# Side-chain swaps in an antibody against a LuxR family regulator

The target is a LuxR family transcriptional regulator from the Terrabacteria group, possibly just one domain of it.

Target sequence: MGAAGFEAVAAASPATPTAPEPSLRDTLEARCAEVSAARSLSPREAEVLVYLARGFTPAYIAKSLVLSISTVRTHVRNIYRKLNVNKREELLHLIDEE

Starting antibody Fv, numbered sequentially along each chain: VH: QVQLKESGPGLVAPSQSLSITCTVSGFSLKYNEVHWVRQPPGKGLEWLGIITSFGRTAYDSALMSRLSISKDNSKSQVFLKMNSLQSTDTAMYYCASDDGELMLYVGYWGQGTLVTVSA VL: DVLMTQTPLSLPVSLGDQASISCRSSQILVEDDEDISLEWYLQKPGQSPKLLIYKVSERFSGVPDRFSGSGSGTDFTLKISGVEAEDLGVYYCFQFFNGQFTFGGGTQLEIK

Predicted structure:
């Protein structure tokens, strides 16, 4: 199938089905789930982390999760503490690491 | 395009349970919230509850003991159940949604399904 | 719980008039400088509600600019400049605050 052979490339090749690529959103959610498990975030903190990683405001998060904004802010503080980060940039960097 | 459609029983006897299915298309329930709203004949809109993208629910405080909302993301269906029906539960029932996470408004509504509670 | 009070209950107008509809909440709908979740809907007879305004003042796609929303704190207003026949129906405000969603009682816009 090589490149004399090069049609090994062709055999590999457009007729071979491939699994769909995960969306960027699905990839981010999977990464947030890994971080949440590794740092023992609560279930609600894990949900909030997904929105934080996307750059959403506390007000947006509150409406999306049907929480008070003060509850969301408490979760955000706890996430920063448990992840040992002080800035959103540090949070994003930690999410992007393997 | 976003579409929602309610399917319900039409006529139900008092004290029985109501089950309504909302079938959605043009968006994913994995990423979007769905609200349930009702309107008694000749009266205003009443918010009943919501199911979030993560599957959590919240309900109107006066009705929460009788309401249950669930969903099946793979079937694109949201389910409303209401127990212990009374004649005052006669209403048009709507499901409604946003079309994305960025805006969080209820921009898309089903046509509604009339449920009549009568002996 | 947050209560939303709409006034007037019925608003008779002539075509071409300006209309003003009020929605008042029992609580201030914002903490700090975050966006307010306050929406306006129009329901025409026999139809599902249609979104007009979100975030107090943002027009939804396709909504004519004769519709404008304003307000802060507890007081919110929908204005319609030059009412047209297609604007007739019942208007509802809708809010989210502190974990709670609430509709106002509705205002019927009708011909004098």

All structures and binding changes here are computer predictions, not laboratory measurements.

## Heavy-chain Glu101Asp and Leu102Tyr, light-chain Glu39Trp

In CDR-H3, Glu101 forms a salt bridge with target Arg25 and a backbone hydrogen bond to Tyr60, while Leu102 rests on target Phe56. Light-chain Glu39 pairs with target Lys63.

Together, the swaps are predicted to diminish binding sharply, and the starting design remains the current lead. The mutant cannot be placed reliably, though shortening one acid and removing another plausibly undermines both salt bridges.

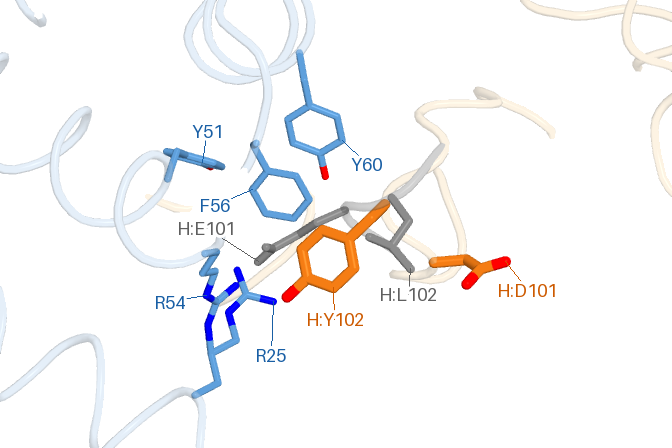
Heavy-chain Leu102Tyr and Glu101Asp are overlaid on the earlier pose near target Arg25, Phe56 and Tyr60, with old side chains gray, new ones orange and target residues blue. These views use one predicted model apiece and draw its polar contacts as dashes; only those that persist from model to model count as bonds in the text.

## Light-chain Asn98Thr

Asn98, in CDR-L3, only grazes target Ser68. The swap is expected to hurt and is dropped. No dependable pose emerges, and so faint a contact does not explain the loss.

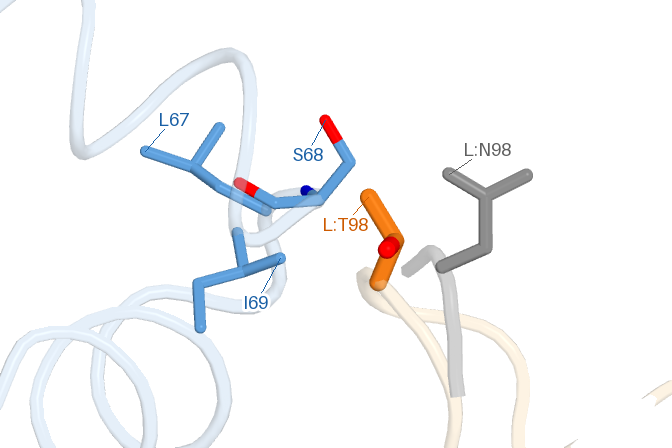
Light-chain Asn98Thr is overlaid on the earlier pose beside target Leu67, Ser68 and Ile69.

## Heavy-chain Ala58Trp

Ala58, in CDR-H2, sits against target Val66. This mutant is expected to be a much weaker binder, so alanine stays. Its position on the target is uncertain, but a broad, rigid indole may not fit where a methyl group does.

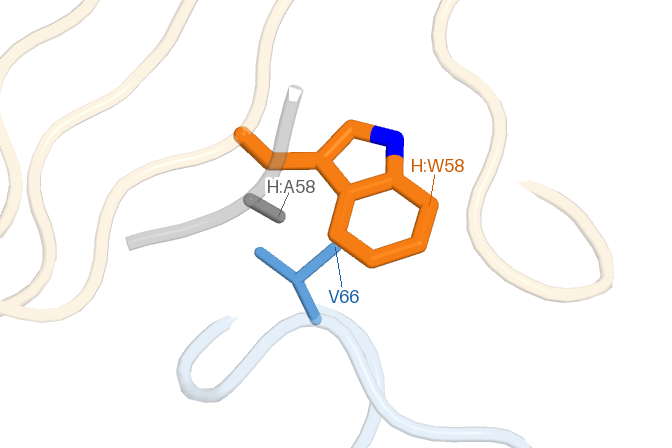
Heavy-chain Ala58Trp is shown with target Val66.

## Heavy-chain Tyr31Arg and Leu102Ala, light-chain Glu39Arg

Tyr31, in CDR-H1, leans on target Arg25 and hydrogen-bonds to Asp26. Heavy-chain Leu102 touches target Phe56, and light-chain Glu39 pairs with target Lys63.

The modelled interface deteriorates badly, and the swaps are discarded. Without a trustworthy pose, one can only suspect repulsion: both arginines replace neighbours of positive target residues.

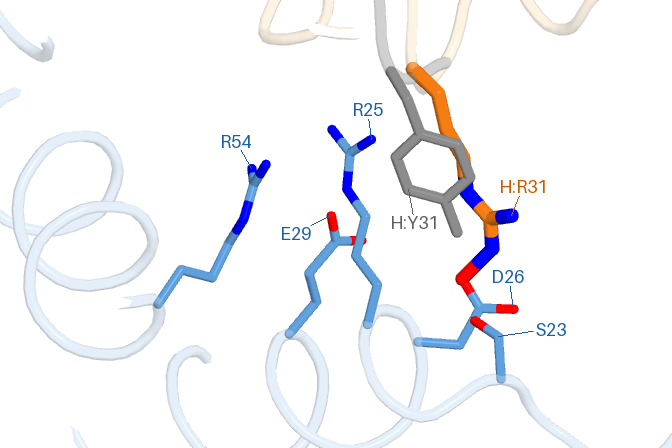
Heavy-chain Tyr31Arg is shown near target Arg25, Asp26 and Arg54.

## Heavy-chain Tyr31Leu and Leu104Ser, light-chain Phe101Trp

Heavy-chain Tyr31 meets target Arg25 and Asp26. Leu104 lies across target Tyr60, Lys63 and Ser64, with a backbone hydrogen bond to Lys63. Light-chain Phe101 covers target Lys63 and Val66.

A steep fall in binding is predicted, leaving the current lead unchanged. The binding mode is unresolved. Serine could leave a gap and tryptophan could crowd its neighbours, but the effects cannot be separated.

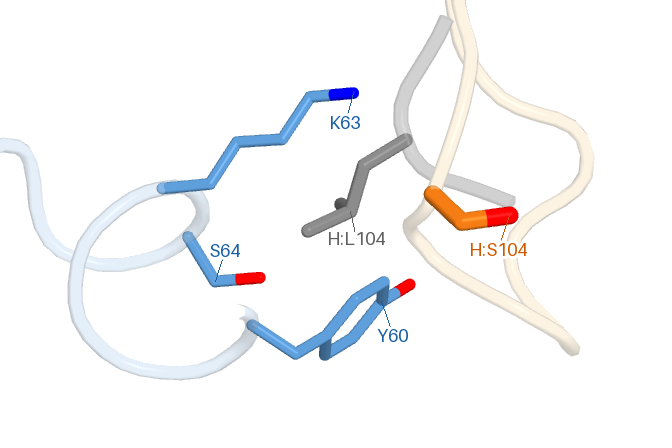
Heavy-chain Leu104Ser is shown with target Tyr60, Lys63 and Ser64.

## Heavy-chain Lys30Thr, Asp99Lys and Leu102Glu

Lys30 forms a salt bridge with target Asp26, Asp99 has no stable partner, and Leu102 contacts target Phe56.

The trio is predicted to boost binding and becomes the current lead. Thr30 and Lys99 make no lasting target contact, and Glu102 only brushes target Phe56 and Tyr60. These contacts do not explain the gain, but the old salt bridge and leucine packing appear dispensable.

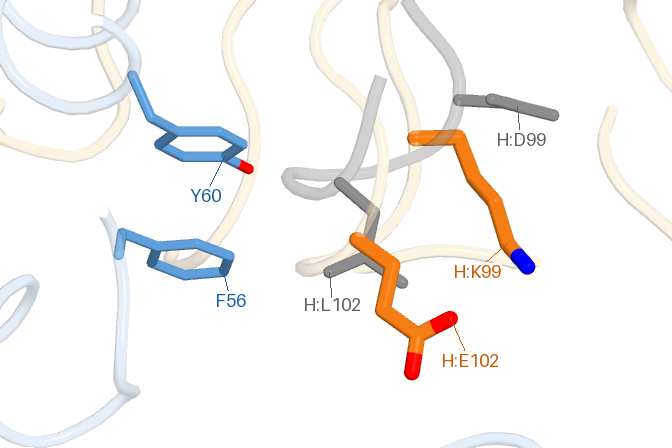
Heavy-chain Leu102Glu and Asp99Lys are shown with target Phe56 and Tyr60.

## Heavy-chain Tyr31Ser

Tyr31 rests on target Arg25 and hydrogen-bonds to Asp26, including its backbone.

The modelled interface improves, and the swap is carried forward. Ser31 hydrogen-bonds to target Arg25 as the pose shifts. A small polar residue may let the antibody settle more comfortably than tyrosine does.

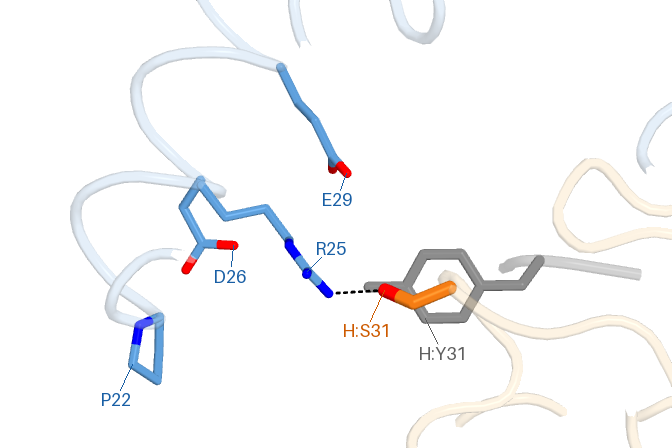
Heavy-chain Tyr31Ser is shown near target Arg25 and Asp26.

## Heavy-chain Asn32His, light-chain Asp32Glu and Ser37Asp

Heavy-chain Asn32 has no steady target partner. In CDR-L1, Asp32 pairs with target Arg73, while Ser37 touches and hydrogen-bonds to target Lys63.

The combination is expected to hurt severely and is set aside. Both new acids form salt bridges, with those same partners, and heavy-chain Glu102 settles on target Phe56. However, the antibody moves, pulling heavy-chain Thr52 and Arg56 off target Leu65 and Glu47, respectively. That lost packing may outweigh the gains.

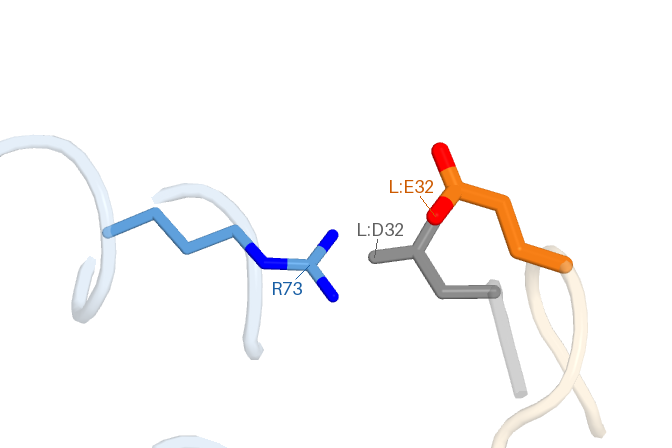
Light-chain Asp32Glu is shown with target Arg73, with the old binder overlaid on the new pose.

## Heavy-chain Gly100Ser

Gly100 hydrogen-bonds through its backbone to target Tyr60. Predicted binding hardly changes, so glycine stays.

Ser100 both touches and hydrogen-bonds to that tyrosine. In the shifted pose, heavy-chain Met103 reaches target Lys63 but Phe54 leaves target Tyr51, perhaps an even trade.

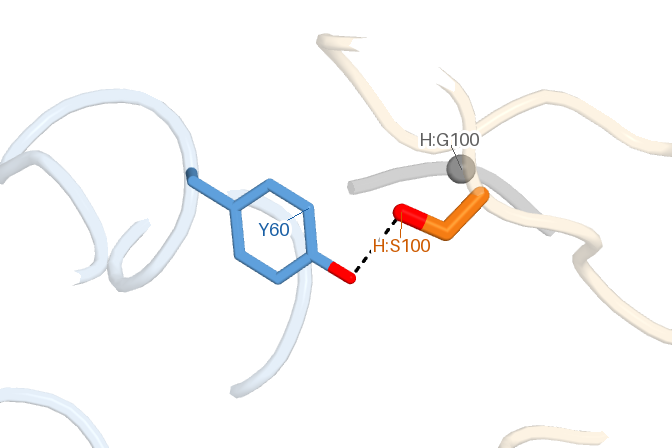
Heavy-chain Gly100Ser is shown with target Tyr60, with the old binder overlaid on the new pose.

## Heavy-chain Thr52Val, Phe54Leu and Leu104Trp

Thr52 touches target Leu65, and Phe54 nestles among target Glu47, Val50, Tyr51 and Leu65. Leu104 spans target Tyr60, Lys63 and Ser64.

This mutant is expected to be a far weaker binder and is not kept. Val52 holds its contact, but Leu54 reaches only target Glu47, and Trp104 trades target Ser64 for Ala59. As the pose moves, heavy-chain Glu33 also loses target Ser64, and Arg56 loses Glu47. An underfilled site at position 54 is one plausible cause.

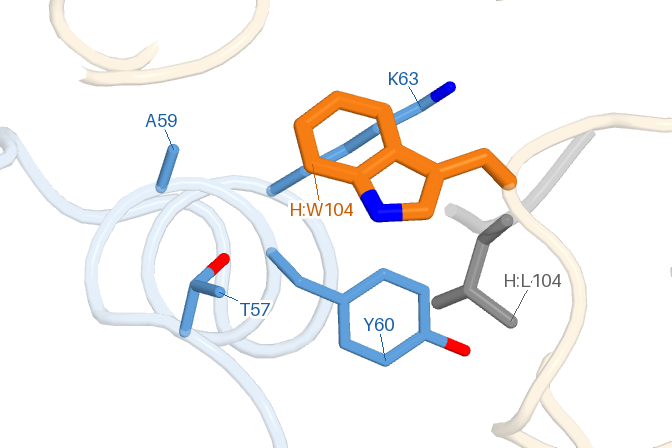
Heavy-chain Leu104Trp is shown near target Ala59, Tyr60 and Lys63, with the old binder overlaid on the new pose.

## Heavy-chain Glu33Asn, Thr57Ala and Asp98Pro

Glu33 touches and hydrogen-bonds to target Ser64. Neither Thr57 nor Asp98 holds a target contact.

These swaps are expected to help, and all join the current lead. Asn33 bonds to the backbone of target Ser64, while Ala57 and Pro98 make no steady contact. In the adjusted pose, heavy-chain Glu101 gains a salt bridge with target Arg54 and a backbone hydrogen bond to Tyr60, although Leu104 loses its backbone bond to target Lys63. Proline might stiffen CDR-H3 favorably, but no swap can be credited alone.

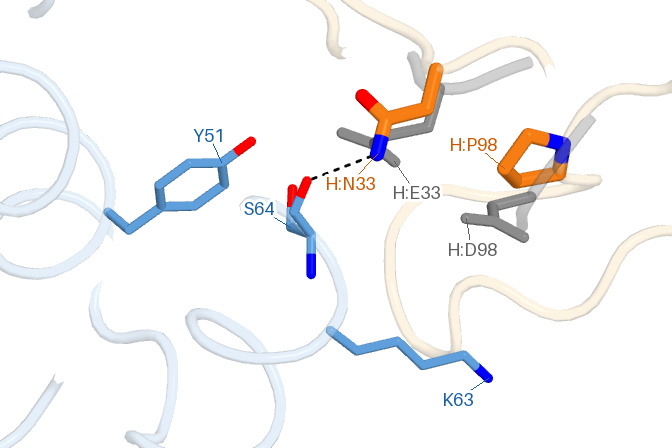
Heavy-chain Glu33Asn and Asp98Pro are shown with target Tyr51, Lys63 and Ser64.

## Heavy-chain Ser31Gln and Arg56Ile, light-chain Phe96Tyr

Heavy-chain Ser31 now only skims target Arg25. Arg56 hydrogen-bonds to the backbone of target Leu65, despite lying near the like-charged Arg44. Light-chain Phe96 covers target Ala62, Lys63 and Val66.

The modelled interface deteriorates markedly, so the current lead stands. Gln31 rests on target Arg25, and Tyr96 adds hydrogen bonds to the target backbone at Ala62 and Leu67. Yet Ile56 cannot make arginine's hydrogen bond, and the shift separates heavy-chain Phe54 from target Val50. A loosened CDR-H2 may cost more than the new bonds return.

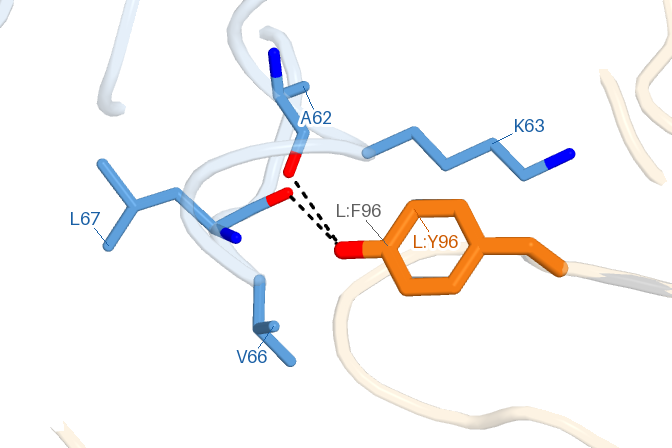
Light-chain Phe96Tyr is shown with target Ala62, Lys63, Val66 and Leu67, with the old binder overlaid on the new pose.

## Heavy-chain Ser53Leu and Phe54Tyr, light-chain Phe96Ala

Heavy-chain Ser53 grazes target Tyr51, beside Phe54 and its four partners. Light-chain Phe96 lies over target Ala62, Lys63 and Val66.

The swaps are predicted to diminish binding greatly and are left behind. Leu53 adds nothing evident, Tyr54 loses target Val50 and Tyr51, and Ala96 keeps only target Lys63. The light chain finds a few new contacts in the shifted pose, probably too little to offset thinner packing at both aromatic sites.

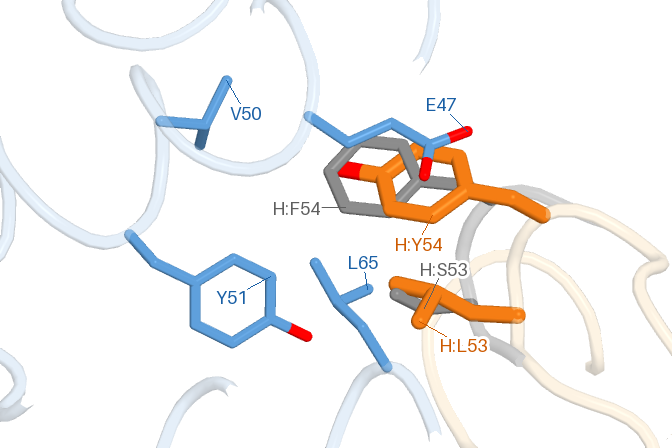
Heavy-chain Phe54Tyr and Ser53Leu are shown with target Glu47, Val50, Tyr51 and Leu65.

## Light-chain Ser37Asp

Ser37 touches and hydrogen-bonds to target Lys63. Tried alone, the swap leaves predicted binding about level and is not adopted.

Asp37 forms a salt bridge, while light-chain Glu34 slips off target Ala59. Since light-chain Glu39 already pairs with that lysine, a second acid may add little.

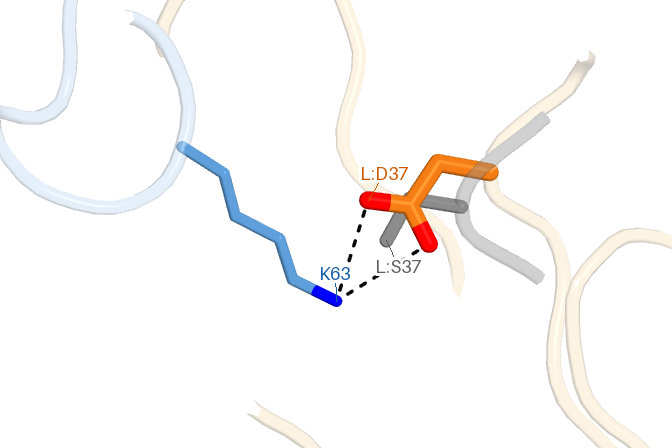
Light-chain Ser37Asp is shown with target Lys63.

## Heavy-chain Ala58Arg

Ala58 still abuts target Val66. The swap is expected neither to help nor to hurt, and alanine remains.

Arg58 keeps the contact and hydrogen-bonds to that valine's backbone, but approaches the positive target Arg44, possibly cancelling the benefit. Flexibility may explain why arginine is tolerated where tryptophan, in the starting design, is not.

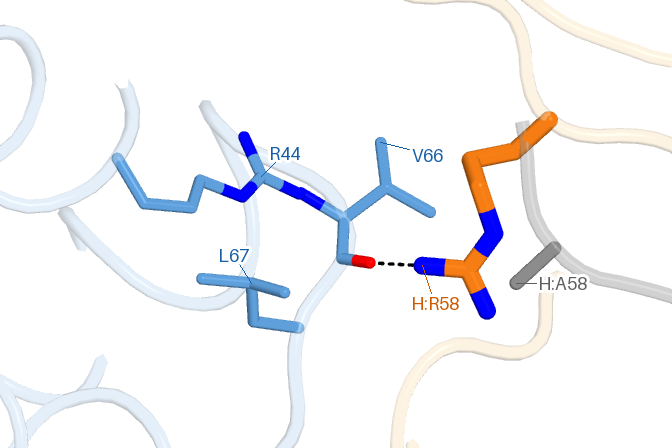
Heavy-chain Ala58Arg is shown with target Arg44, Val66 and Leu67.

## Heavy-chain Phe54Asp

Phe54 fills the space among target Glu47, Val50, Tyr51 and Leu65. The mutant is expected to be a much weaker binder, so phenylalanine stays.

Asp54 loses this packing and sets a negative charge beside target Glu47. Heavy-chain Thr52 and Ala58 also let go of target Leu65 and Val66. This single swap suggests that the ring anchors CDR-H2, consistent with the losses in the leucine and tyrosine mutants.

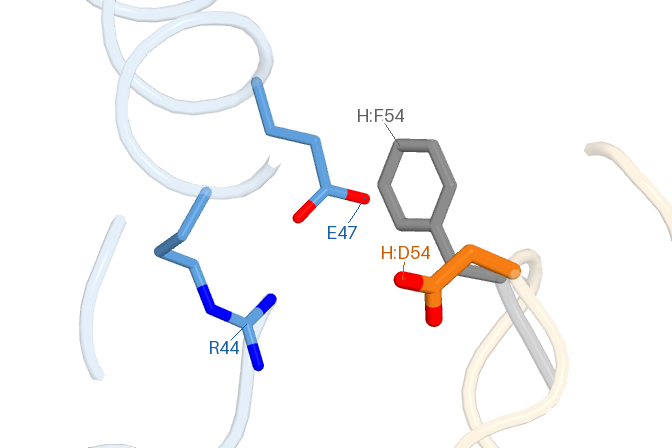
Heavy-chain Phe54Asp is shown with target Arg44 and Glu47, with the old binder overlaid on the new pose.

## Heavy-chain Asn32His and Tyr105Val, light-chain Gly99Ala

Heavy-chain Asn32 lacks a target partner, and Tyr105 brushes target Lys63. Light-chain Gly99 skims target Val66, Leu67 and Ser68.

The modelled interface is essentially no better or worse, and the current lead holds. His32 and Val105 stay peripheral, while Ala99 meets target Leu67 and CDR-L1 adds minor contacts. With His32 and light-chain Asp37 each now tolerated, light-chain Asp32Glu becomes the suspect in their earlier joint loss, though the backgrounds differ.

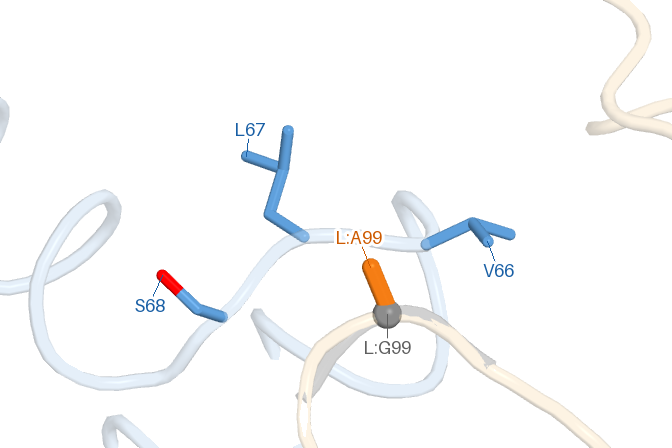
Light-chain Gly99Ala is shown with target Val66, Leu67 and Ser68.

## Heavy-chain Leu104Met and Tyr105Phe, light-chain Gly99Ser

Heavy-chain Leu104 rests on target Tyr60, Lys63 and Ser64, with Tyr105 at the fringe of that lysine. Light-chain Gly99 lightly touches target Val66 through Ser68.

No real change in binding is predicted, and the swaps are passed over. After a shift in pose, Met104 packs only against target Tyr60 but regains the backbone bond to Lys63. Phe105 stays marginal, and Ser99 meets target Leu67. Gains and losses seem to balance.

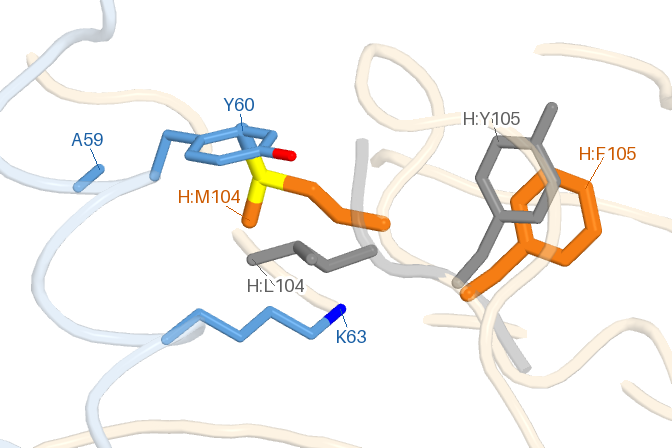
Heavy-chain Leu104Met and Tyr105Phe are shown near target Ala59, Tyr60 and Lys63, with the old binder overlaid on the new pose.

## The resulting antibody

The best design carries heavy-chain Lys30Thr, Tyr31Ser, Glu33Asn, Thr57Ala, Asp98Pro, Asp99Lys and Leu102Glu, with the light chain unchanged. Its interface is confidently modelled, and it is expected to be a far stronger binder than the starting design.

Final sequence: VH: QVQLKESGPGLVAPSQSLSITCTVSGFSLTSNNVHWVRQPPGKGLEWLGIITSFGRAAYDSALMSRLSISKDNSKSQVFLKMNSLQSTDTAMYYCASPKGEEMLYVGYWGQGTLVTVSA VL: DVLMTQTPLSLPVSLGDQASISCRSSQILVEDDEDISLEWYLQKPGQSPKLLIYKVSERFSGVPDRFSGSGSGTDFTLKISGVEAEDLGVYYCFQFFNGQFTFGGGTQLEIK

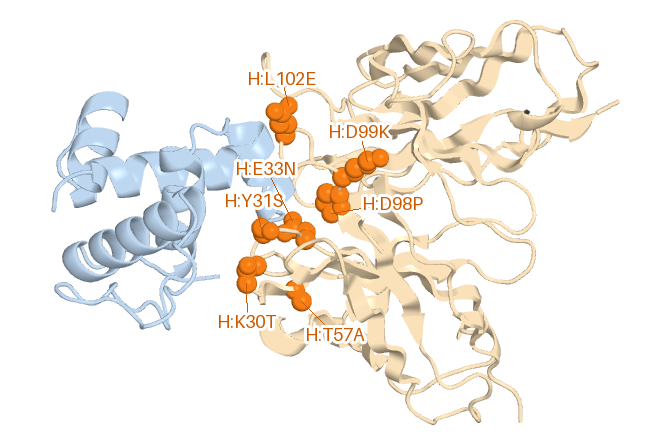
The final complex shows the target in pale blue and the binder in pale orange, with side chains that differ from the start as orange spheres.

## What this target wants

The predictions favor a nonpolar core around target Val50, Tyr51, Leu65 and Val66. Heavy-chain Phe54 is the clearest anchor, supported by Ile50, Thr52 and Ala58. Light-chain Phe96 and Phe101 cover target Lys63 and Val66, while heavy-chain position 104 suits leucine, or perhaps methionine, against target Tyr60.

Around that core, they favor acids facing the target's positive residues: heavy-chain Glu101 for Arg25 and Arg54, light-chain Glu39 for Lys63, and light-chain Asp32 and Glu34 for Arg73. Serine suits heavy-chain position 31, and heavy-chain Asn33 and Arg56 supply hydrogen bonds to the target backbone.

They disfavor an acid at heavy-chain 54, tryptophan at heavy-chain 58 and threonine at light-chain 98. Replacing light-chain Glu39 or Phe96 also looks risky, though only combined swaps test this. Extra hydrogen bonds or salt bridges bring no predicted benefit in the mutants whose CDR-H2 packing loosens.